Computed effects of substitutions in an antibody Fv against a Se/S carrier protein-like domain

The target is a putative Se/S carrier protein-like domain-containing protein from Clostridia, and its sequence is: MYENCKRERHTQLVISFKNTTAAMEMESRAKSENIYGRIIPLPSKISAGCGLAWKTEPDMRNETINFMQKEKIQWDAVYELDLF
The starting antibody Fv, with heavy chain (HC) and light chain (LC) each numbered sequentially, is: VH: QVQLVQSGAEVKKPGASVKVSCKASGYSFTVGGMHWVRQAPGQGLEWMGTIYLYNGKTNYAQKFQGRVSMTRDTSTSTVYMELSSLRYEDTAVYYCAREFLERLSEGLYLYIRALAYWGQGTLVTVSS VL: QSVLTQPASVSGSPGQSITISCTGTSSDDVLLNFVSWYQQHPGKAPKLMIYEVSKRPSGVSSRFSGSKSGNTASLTISGLQAEDEADYYCFSDANSKTRVFGGGTKLTVL

The predicted pose of the binder on its target:
Amino acid sequence: MYENCKRERHTQLVISFKNTTAAMEMESRAKSENIYGRIIPLPSKISAGCGLAWKTEPDMRNETINFMQKEKIQWDAVYELDLF
Amino acid sequence: QVQLVQSGAEVKKPGASVKVSCKASGYSFTVGGMHWVRQAPGQGLEWMGTIYLYNGKTNYAQKFQGRVSMTRDTSTSTVYMELSSLRYEDTAVYYCAREFLERLSEGLYLYIRALAYWGQGTLVTVSS
Amino acid sequence: QSVLTQPASVSGSPGQSITISCTGTSSDDVLLNFVSWYQQHPGKAPKLMIYEVSKRPSGVSSRFSGSKSGNTASLTISGLQAEDEADYYCFSDANSKTRVFGGGTKLTVL
């Protein structure tokens, strides 16, 4: 049941990649290691990076980035966004 | 612009609890995490835990697990840290510190892994 | 058991450069990949000086620089001034359960 006001804002953590190869590597290795999150199209608000990004939760941020660092996945920047 | 204003000094007896508040302004309250850091007299900084403001999830340092509780009230833009079963060695200045978030546009923030904004500190003295 | 080791004190003369080290006890390079440095004057809250090893926030003097080599992060202060006399802490935000400050270094300007 929807509340009377509006759709609830949902803050998400989005990590951009330096290139498409890095995004594909993340998807493959995260699946095999059961890392929370998924690949999404890069949100239009973000003007840097390739056309793909990793979506996760703010409280999973450090673990996700540390995984990318350990696996030498070339991520670019970390954003917090309000998504619907 | 970002300001963190903490509640005033407290004097408590051993075994009691203390609840310190930290009111945030000049920043979207629901973005990022708020950390609590303490400093005993003449000692270094000690990380106690983090509360993530959008969902209220917490991560506590193992040393404080079971004695610390961090909460937030989004309607007043305030976080709270409660420390129970106080001991003399809990005498310290307690700081709230907010993660570094740069607003790029409405609803979009660049996260930087650092503690950019600090409250003024709250002295908690435990004495009999 | 993550520990960041700093020298207890360092000193230098006005105009000189000094370096404060921050050494991890783990061989895991991730511990120091996101090191930040904080300056604290007596009776005041810490102030962020360096983040992500080597980056300066707006408003921090370019006399402050950071670097990392192996399991040691370093804060370098060039052109030492009397106002730089303070305590300095490194901090590692490695993961949600492992966040640690170094023991702190007292800088004296002679």
Every structure here is a model, and every effect on binding is a computed judgment drawn from how a structure prediction model rated the interface; nothing was measured.

The first variant carried HC Y111F, in CDR-H3. The substitution was disfavored by the calculation, and the starting design remained the current lead. Tyr111 had hydrogen-bonded to target Arg61, packed against Arg61 and Val78, and paired backbone to backbone with Val78. Phe111 kept the packing and the pairing but lost the hydrogen bond. The likely reason is that phenylalanine has no hydroxyl with which to satisfy the polar, charged Arg61.

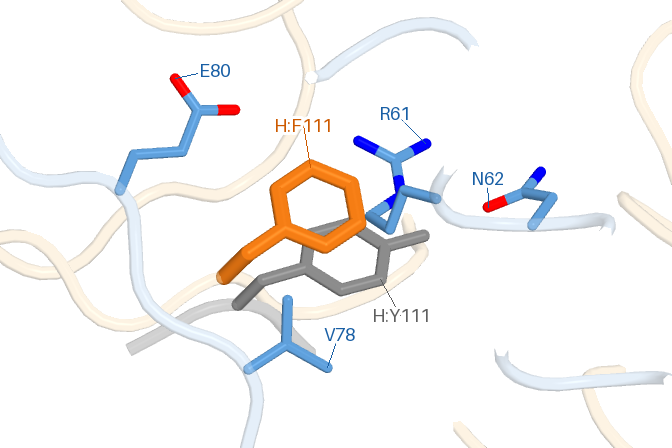
HC Y111F with target residues Arg61, Asn62, Val78 and Glu80; the old side chain is gray, the new one orange and the target blue. Here and below, any dashes link polar atoms that lie close in one sampled model; the text goes by what most predictions agree on, which may be fewer bonds.

Next came HC E99L/LC F34K, in CDR-H3 and CDR-L1. The pair was predicted to be strongly deleterious and was dropped. In the lead, Glu99 formed a salt bridge with target Arg61, while Phe34 packed against Ile65, Gln69 and Trp75. With both changed, the model could not place either new side chain reliably, so there are no new contacts to read. Leucine cannot form a salt bridge, and lysine brings a charge to a largely hydrophobic contact; either could plausibly account for the loss, and the pair does not separate them.

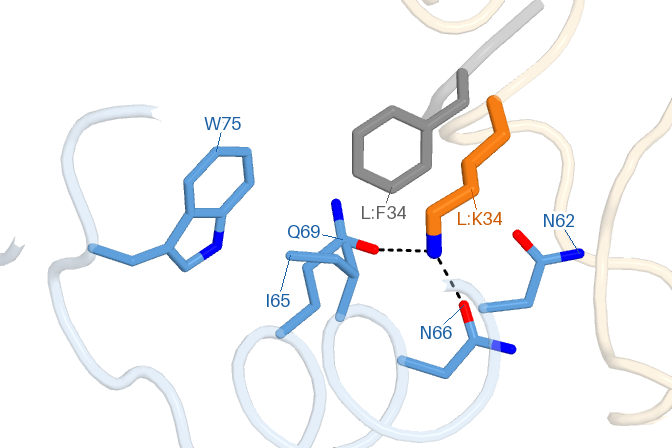
LC F34K with target residues Asn62, Ile65, Asn66, Gln69 and Trp75.

HC G107H/LC F34L was predicted to be about neutral, so the current lead stayed. His107, in CDR-H3, preserved the backbone pairing with target Asp82 and added side-chain packing on it. Leu34 made only slight contact with Ile65 and Gln69, and none with Trp75. Meanwhile HC Tyr54 exchanged its hydrogen bond to Glu57 and its packing on Pro58 for hydrogen bonds to the backbones of Arg9 and Thr11. Perhaps the gains offset the weaker contact of the smaller, non-aromatic Leu34.

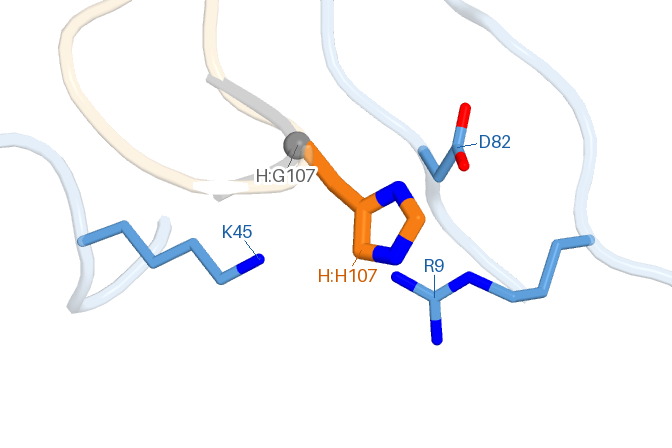
HC G107H with target residues Arg9, Lys45 and Asp82.

HC L104I/LC A94V also had a predicted effect close to zero, and neither substitution was kept. Leu104, in CDR-H3, had packed on target Tyr79; Ile104 held no lasting contact. Ala94, in CDR-L3, had used its backbone to hydrogen-bond to Asn66, and Val94 did not. HC Leu101 also lost its packing on Glu80, and LC Asp93 its hydrogen bond to Asn62, while HC Tyr54 switched its hydrogen bond from Glu57 to His10. With so many losses, the contacts do not explain the neutral result.

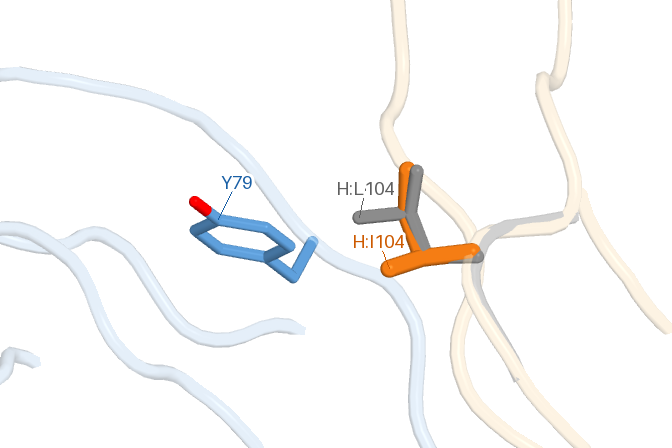
HC L104I with target residue Tyr79.

The variant HC K57R/Y111F was expected to reduce affinity, and the lead was unchanged. In CDR-H2, Arg57 maintained the salt bridge of Lys57 with target Asp59 but not its packing there. Phe111 again kept its packing on Arg61 and Val78 and its backbone pairing, without the hydrogen bond to Arg61. That missing bond probably contributes, since Y111F was unfavorable by itself; what K57R adds cannot be told.

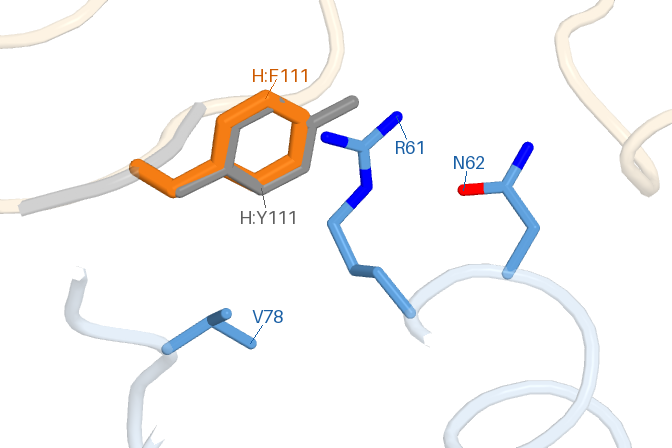
HC Y111F, from the variant K57R/Y111F, with target residues Arg61, Asn62 and Val78.

LC D93Y, a single substitution in CDR-L3, was predicted to be deleterious and was not adopted. Asp93 had hydrogen-bonded to target Asn62. Tyr93 did the same and packed on Asn62 as well, while LC Val30 gained packing on Gln69. On contacts alone this should have looked like an improvement, so they do not explain the result. The exchange of a small acidic side chain for a large neutral one may matter in ways the contact list does not capture.

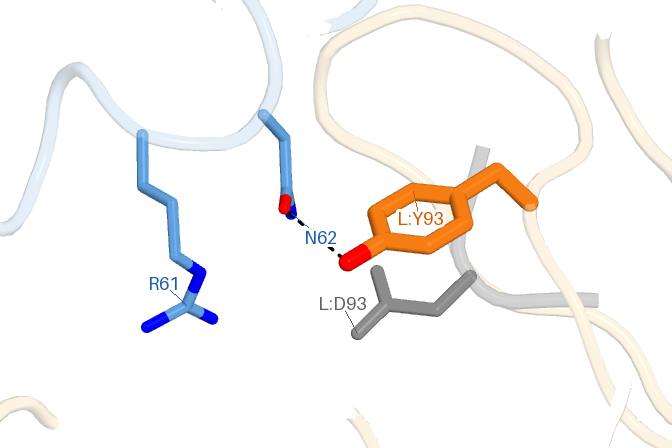
LC D93Y with target residues Arg61 and Asn62.

For HC G32D/Y54H the predicted effect was negative, and the lead stood. Gly32, in CDR-H1, had made a backbone hydrogen bond to target Glu80; Asp32 lost it and was left with marginal contact. Tyr54, in CDR-H2, had packed on Thr11 and Pro58 and hydrogen-bonded to Glu57, whereas His54 only packed on Pro58. An acidic side chain next to Glu80 is probably unwelcome, but the lost tyrosine contacts could weigh as much.

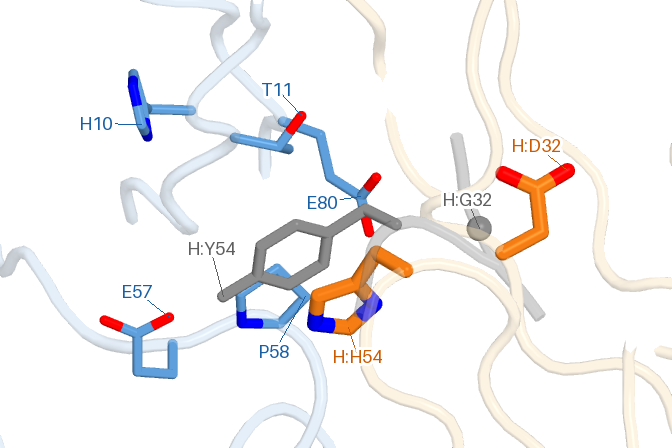
HC G32D and Y54H with target residues His10, Thr11, Glu57, Pro58 and Glu80.

HC L104F/LC N95D was disfavored by the calculation and set aside. Phe104 still packed on target Tyr79. In CDR-L3, Asn95 had packed on Glu63, while Asp95 only grazed Asn62 and Asn66. Elsewhere, HC Leu101 lost its packing on Glu80 and HC Gly107 its backbone pairing with Asp82. The larger phenylalanine may have disturbed the CDR-H3 loop, though the pair cannot show which substitution was responsible.

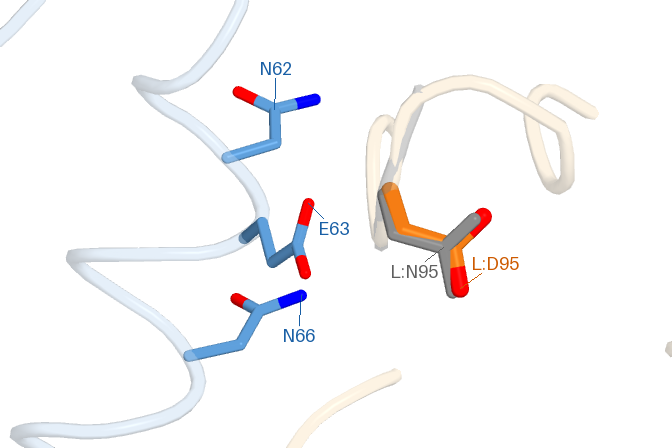
LC N95D with target residues Asn62, Glu63 and Asn66.

N95D returned in HC R113N/LC N95D, and this time the pair was favored by the calculation. Both substitutions were carried forward in a new current lead. Arg113, in CDR-H3, had packed on target Asn62 and hydrogen-bonded to Asn66; Asn113 held no lasting contact, and Asp95 barely met Asn66. In exchange, LC Asp93 hydrogen-bonded to Asn66, LC Ser96 paired backbone to backbone with Glu63, and HC Tyr54 hydrogen-bonded to His10. Tyr54 gave up its contacts with Glu57 and Pro58, and HC Lys57 its salt bridge with Asp59. Possibly the smaller Asn113 left Asn66 free for the light chain.

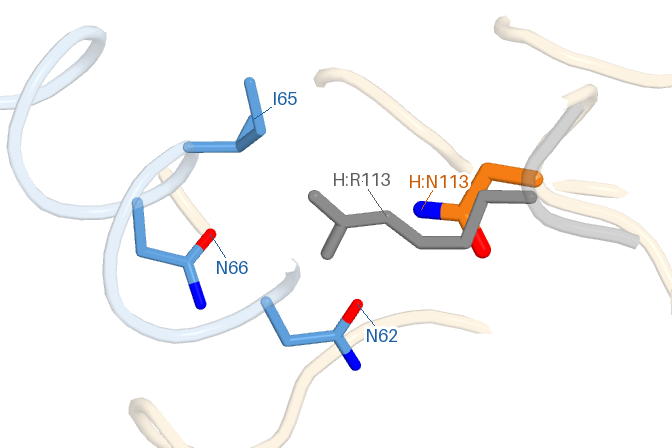
HC R113N with target residues Asn62, Ile65 and Asn66.

LC D28N, in CDR-L1, was predicted to be neutral, and the current lead kept Asp28. Neither Asp28 nor Asn28 held any lasting contact with the target. The only change noted was at HC Val31, which gained packing on target Glu80. Removing a charge this far from the interface would be expected to matter little.

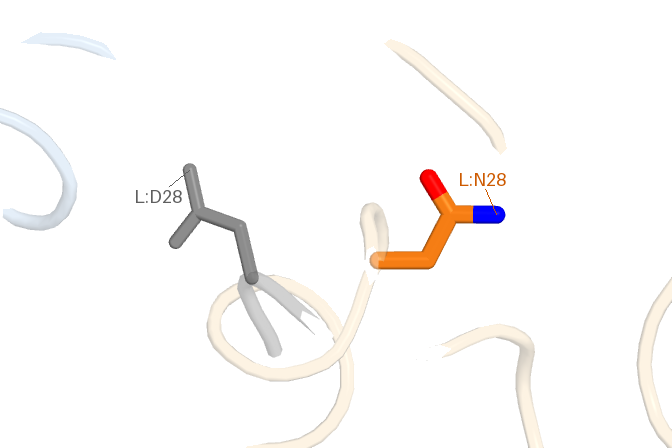
LC D28N, with the old binder laid onto the new pose and no target residue close enough to be drawn.

HC V31S, in CDR-H1, was expected to reduce affinity, so Val31 stayed. Both valine and serine made only marginal contact with target Glu80. HC Tyr54 regained packing on Pro58 and HC Lys57 its salt bridge with Asp59, but Lys57 lost its packing on Asp59 and HC Asn55 its hydrogen bond there. These mixed changes do not settle the matter; serine's smaller, more polar side chain may simply suit the site less well.

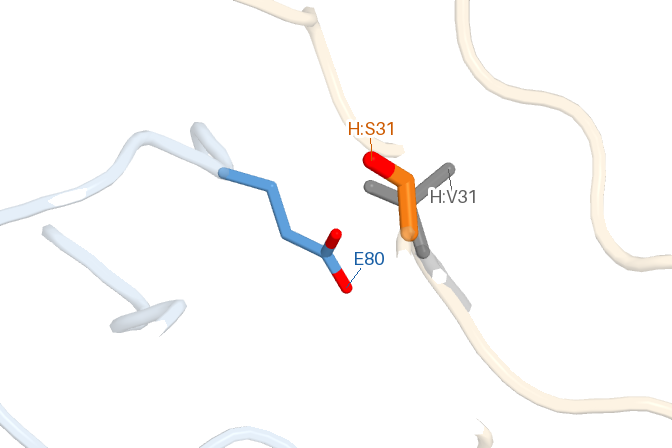
HC V31S with target residue Glu80.

HC L110V/LC K97E was predicted to be strongly deleterious, and neither substitution was retained. In CDR-H3, Val110 still packed on target Tyr79 as Leu110 had. In CDR-L3, Lys97 had lightly touched Glu63, and Glu97 lightly touched Asn62 and Glu63. Packing of HC Tyr54 on His10 and of LC Val30 on Asn66 disappeared, as did the hydrogen bond from LC Asp93 to Asn66. Placing one acid beside another at Glu63 is a plausible cause, though L110V may share the blame.

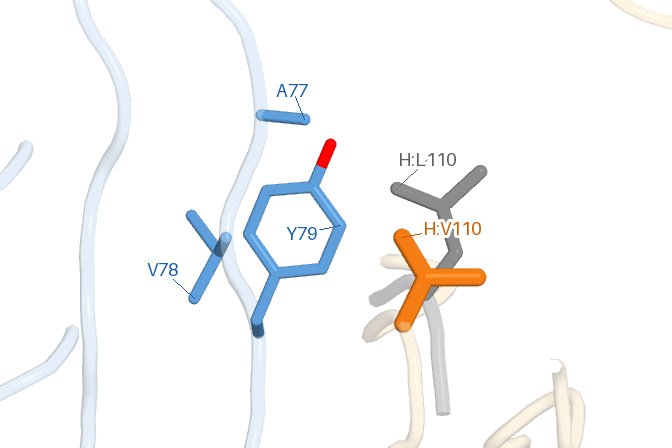
HC L110V with target residues Ala77, Val78 and Tyr79.

HC Y109I/LC K97H was likewise strongly disfavored, and the lead was unchanged. Ile109, in CDR-H3, preserved the backbone pairing of Tyr109 with target Glu80, and His97 touched Glu63 as lightly as Lys97 had. HC Lys57 regained its salt bridge with Asp59 and HC Tyr111 packed on Glu80, but HC Tyr54 lost both contacts with His10, and HC Leu101 its packing on Glu80. The weaker positive charge of histidine near Glu63 may contribute; the role of Y109I remains unresolved.

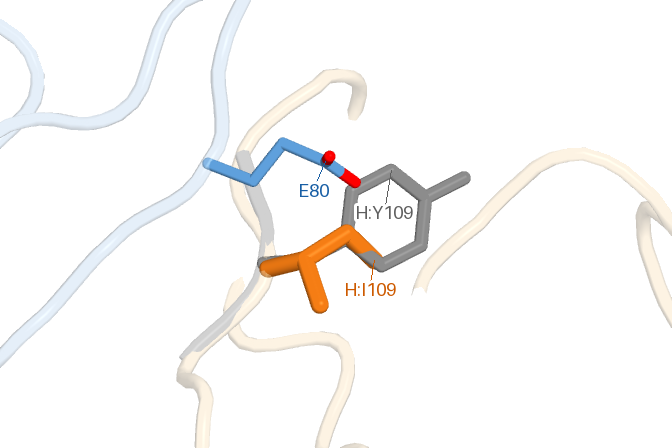
HC Y109I with target residue Glu80.

LC V30H/R99Q was predicted to be beneficial, and both substitutions entered the new current lead. Val30, in CDR-L1, had packed on target Asn66 and Lys70, whereas His30 packed on Gln69 and Lys70. In CDR-L3, Gln99 brushed Asn62 just as Arg99 had. HC Tyr54 gained a hydrogen bond to the backbone of Thr11, while HC Leu101 lost its packing on Glu80. R99Q also removed a positive charge that had lain close to Arg61 in the starting design, which may have helped, but the two effects were not separated.

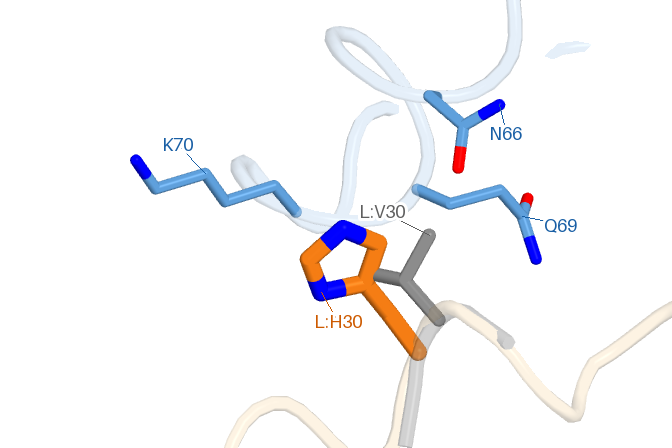
LC V30H with target residues Asn66, Gln69 and Lys70.

HC F100W, in CDR-H3, was favored by the calculation and was carried forward. Neither Phe100 nor Trp100 held a lasting contact with the target, so any benefit must be indirect. Around it, HC Leu101 regained packing on target Glu80, LC Ser96 packed on Asn66, and LC Lys97 packed on Glu63. The larger aromatic ring may help support the neighboring loops, but the contacts do not prove it.

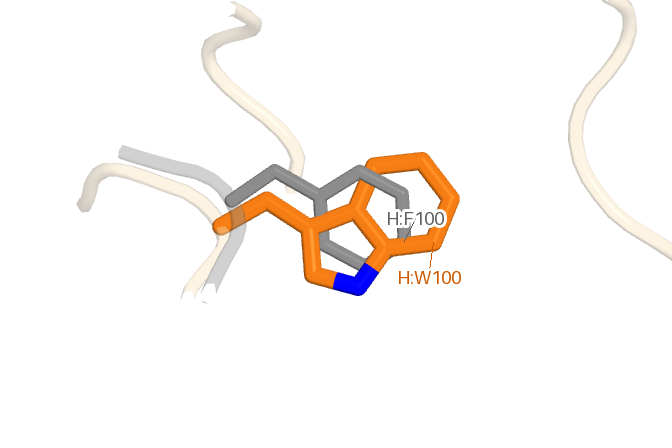
HC F100W, with no target residue close enough to be drawn.

That last variant was the best overall, and its predicted improvement over the starting design was large. It combines HC F100W/R113N with LC V30H/N95D/R99Q: VH: QVQLVQSGAEVKKPGASVKVSCKASGYSFTVGGMHWVRQAPGQGLEWMGTIYLYNGKTNYAQKFQGRVSMTRDTSTSTVYMELSSLRYEDTAVYYCAREWLERLSEGLYLYINALAYWGQGTLVTVSS VL: QSVLTQPASVSGSPGQSITISCTGTSSDDHLLNFVSWYQQHPGKAPKLMIYEVSKRPSGVSSRFSGSKSGNTASLTISGLQAEDEADYYCFSDADSKTQVFGGGTKLTVL

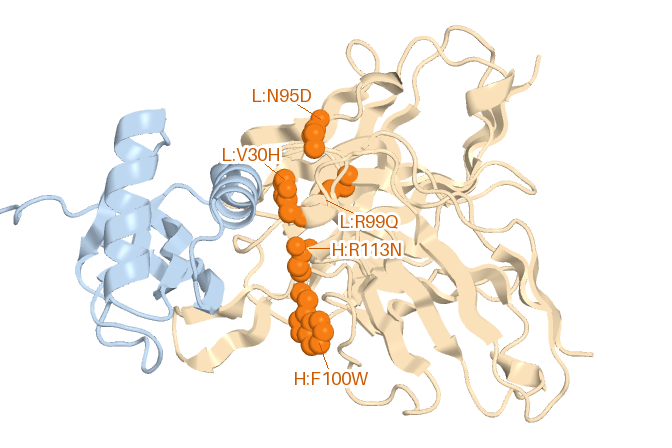
The whole final complex, with the target pale blue, the binder pale orange and the side chains that differ from the start shown as orange spheres.

Taken together, the predictions favor a binder that lays CDR-H3 along the target strand from Val78 to Glu80, with backbone pairing at HC 109 and 111. Position 111 should be tyrosine, which both packs and hydrogen-bonds to Arg61; phenylalanine was unfavorable alone and in combination. An acid at HC 99 suits Arg61, though its replacement was tested only alongside F34K. LC 34 appears to want a hydrophobic side chain, ideally aromatic, against Ile65, Gln69 and Trp75: leucine was tolerated in a pair, while the pair with lysine fared badly. Lysine at LC 97 suits Glu63, and both pairs that replaced it were strongly disfavored. Small, acidic Asp93 is preferred to tyrosine, and valine to serine at HC 31. Tyrosine at HC 54 can shift among several partners around His10, Thr11 and Pro58. Near Arg61 and Asn66, the favored pairs replaced arginine with asparagine at HC 113 and glutamine at LC 99, so excess positive charge there is best avoided, with the caution that neither was tested alone. N95D gave opposite results in different pairs and supports no rule of its own.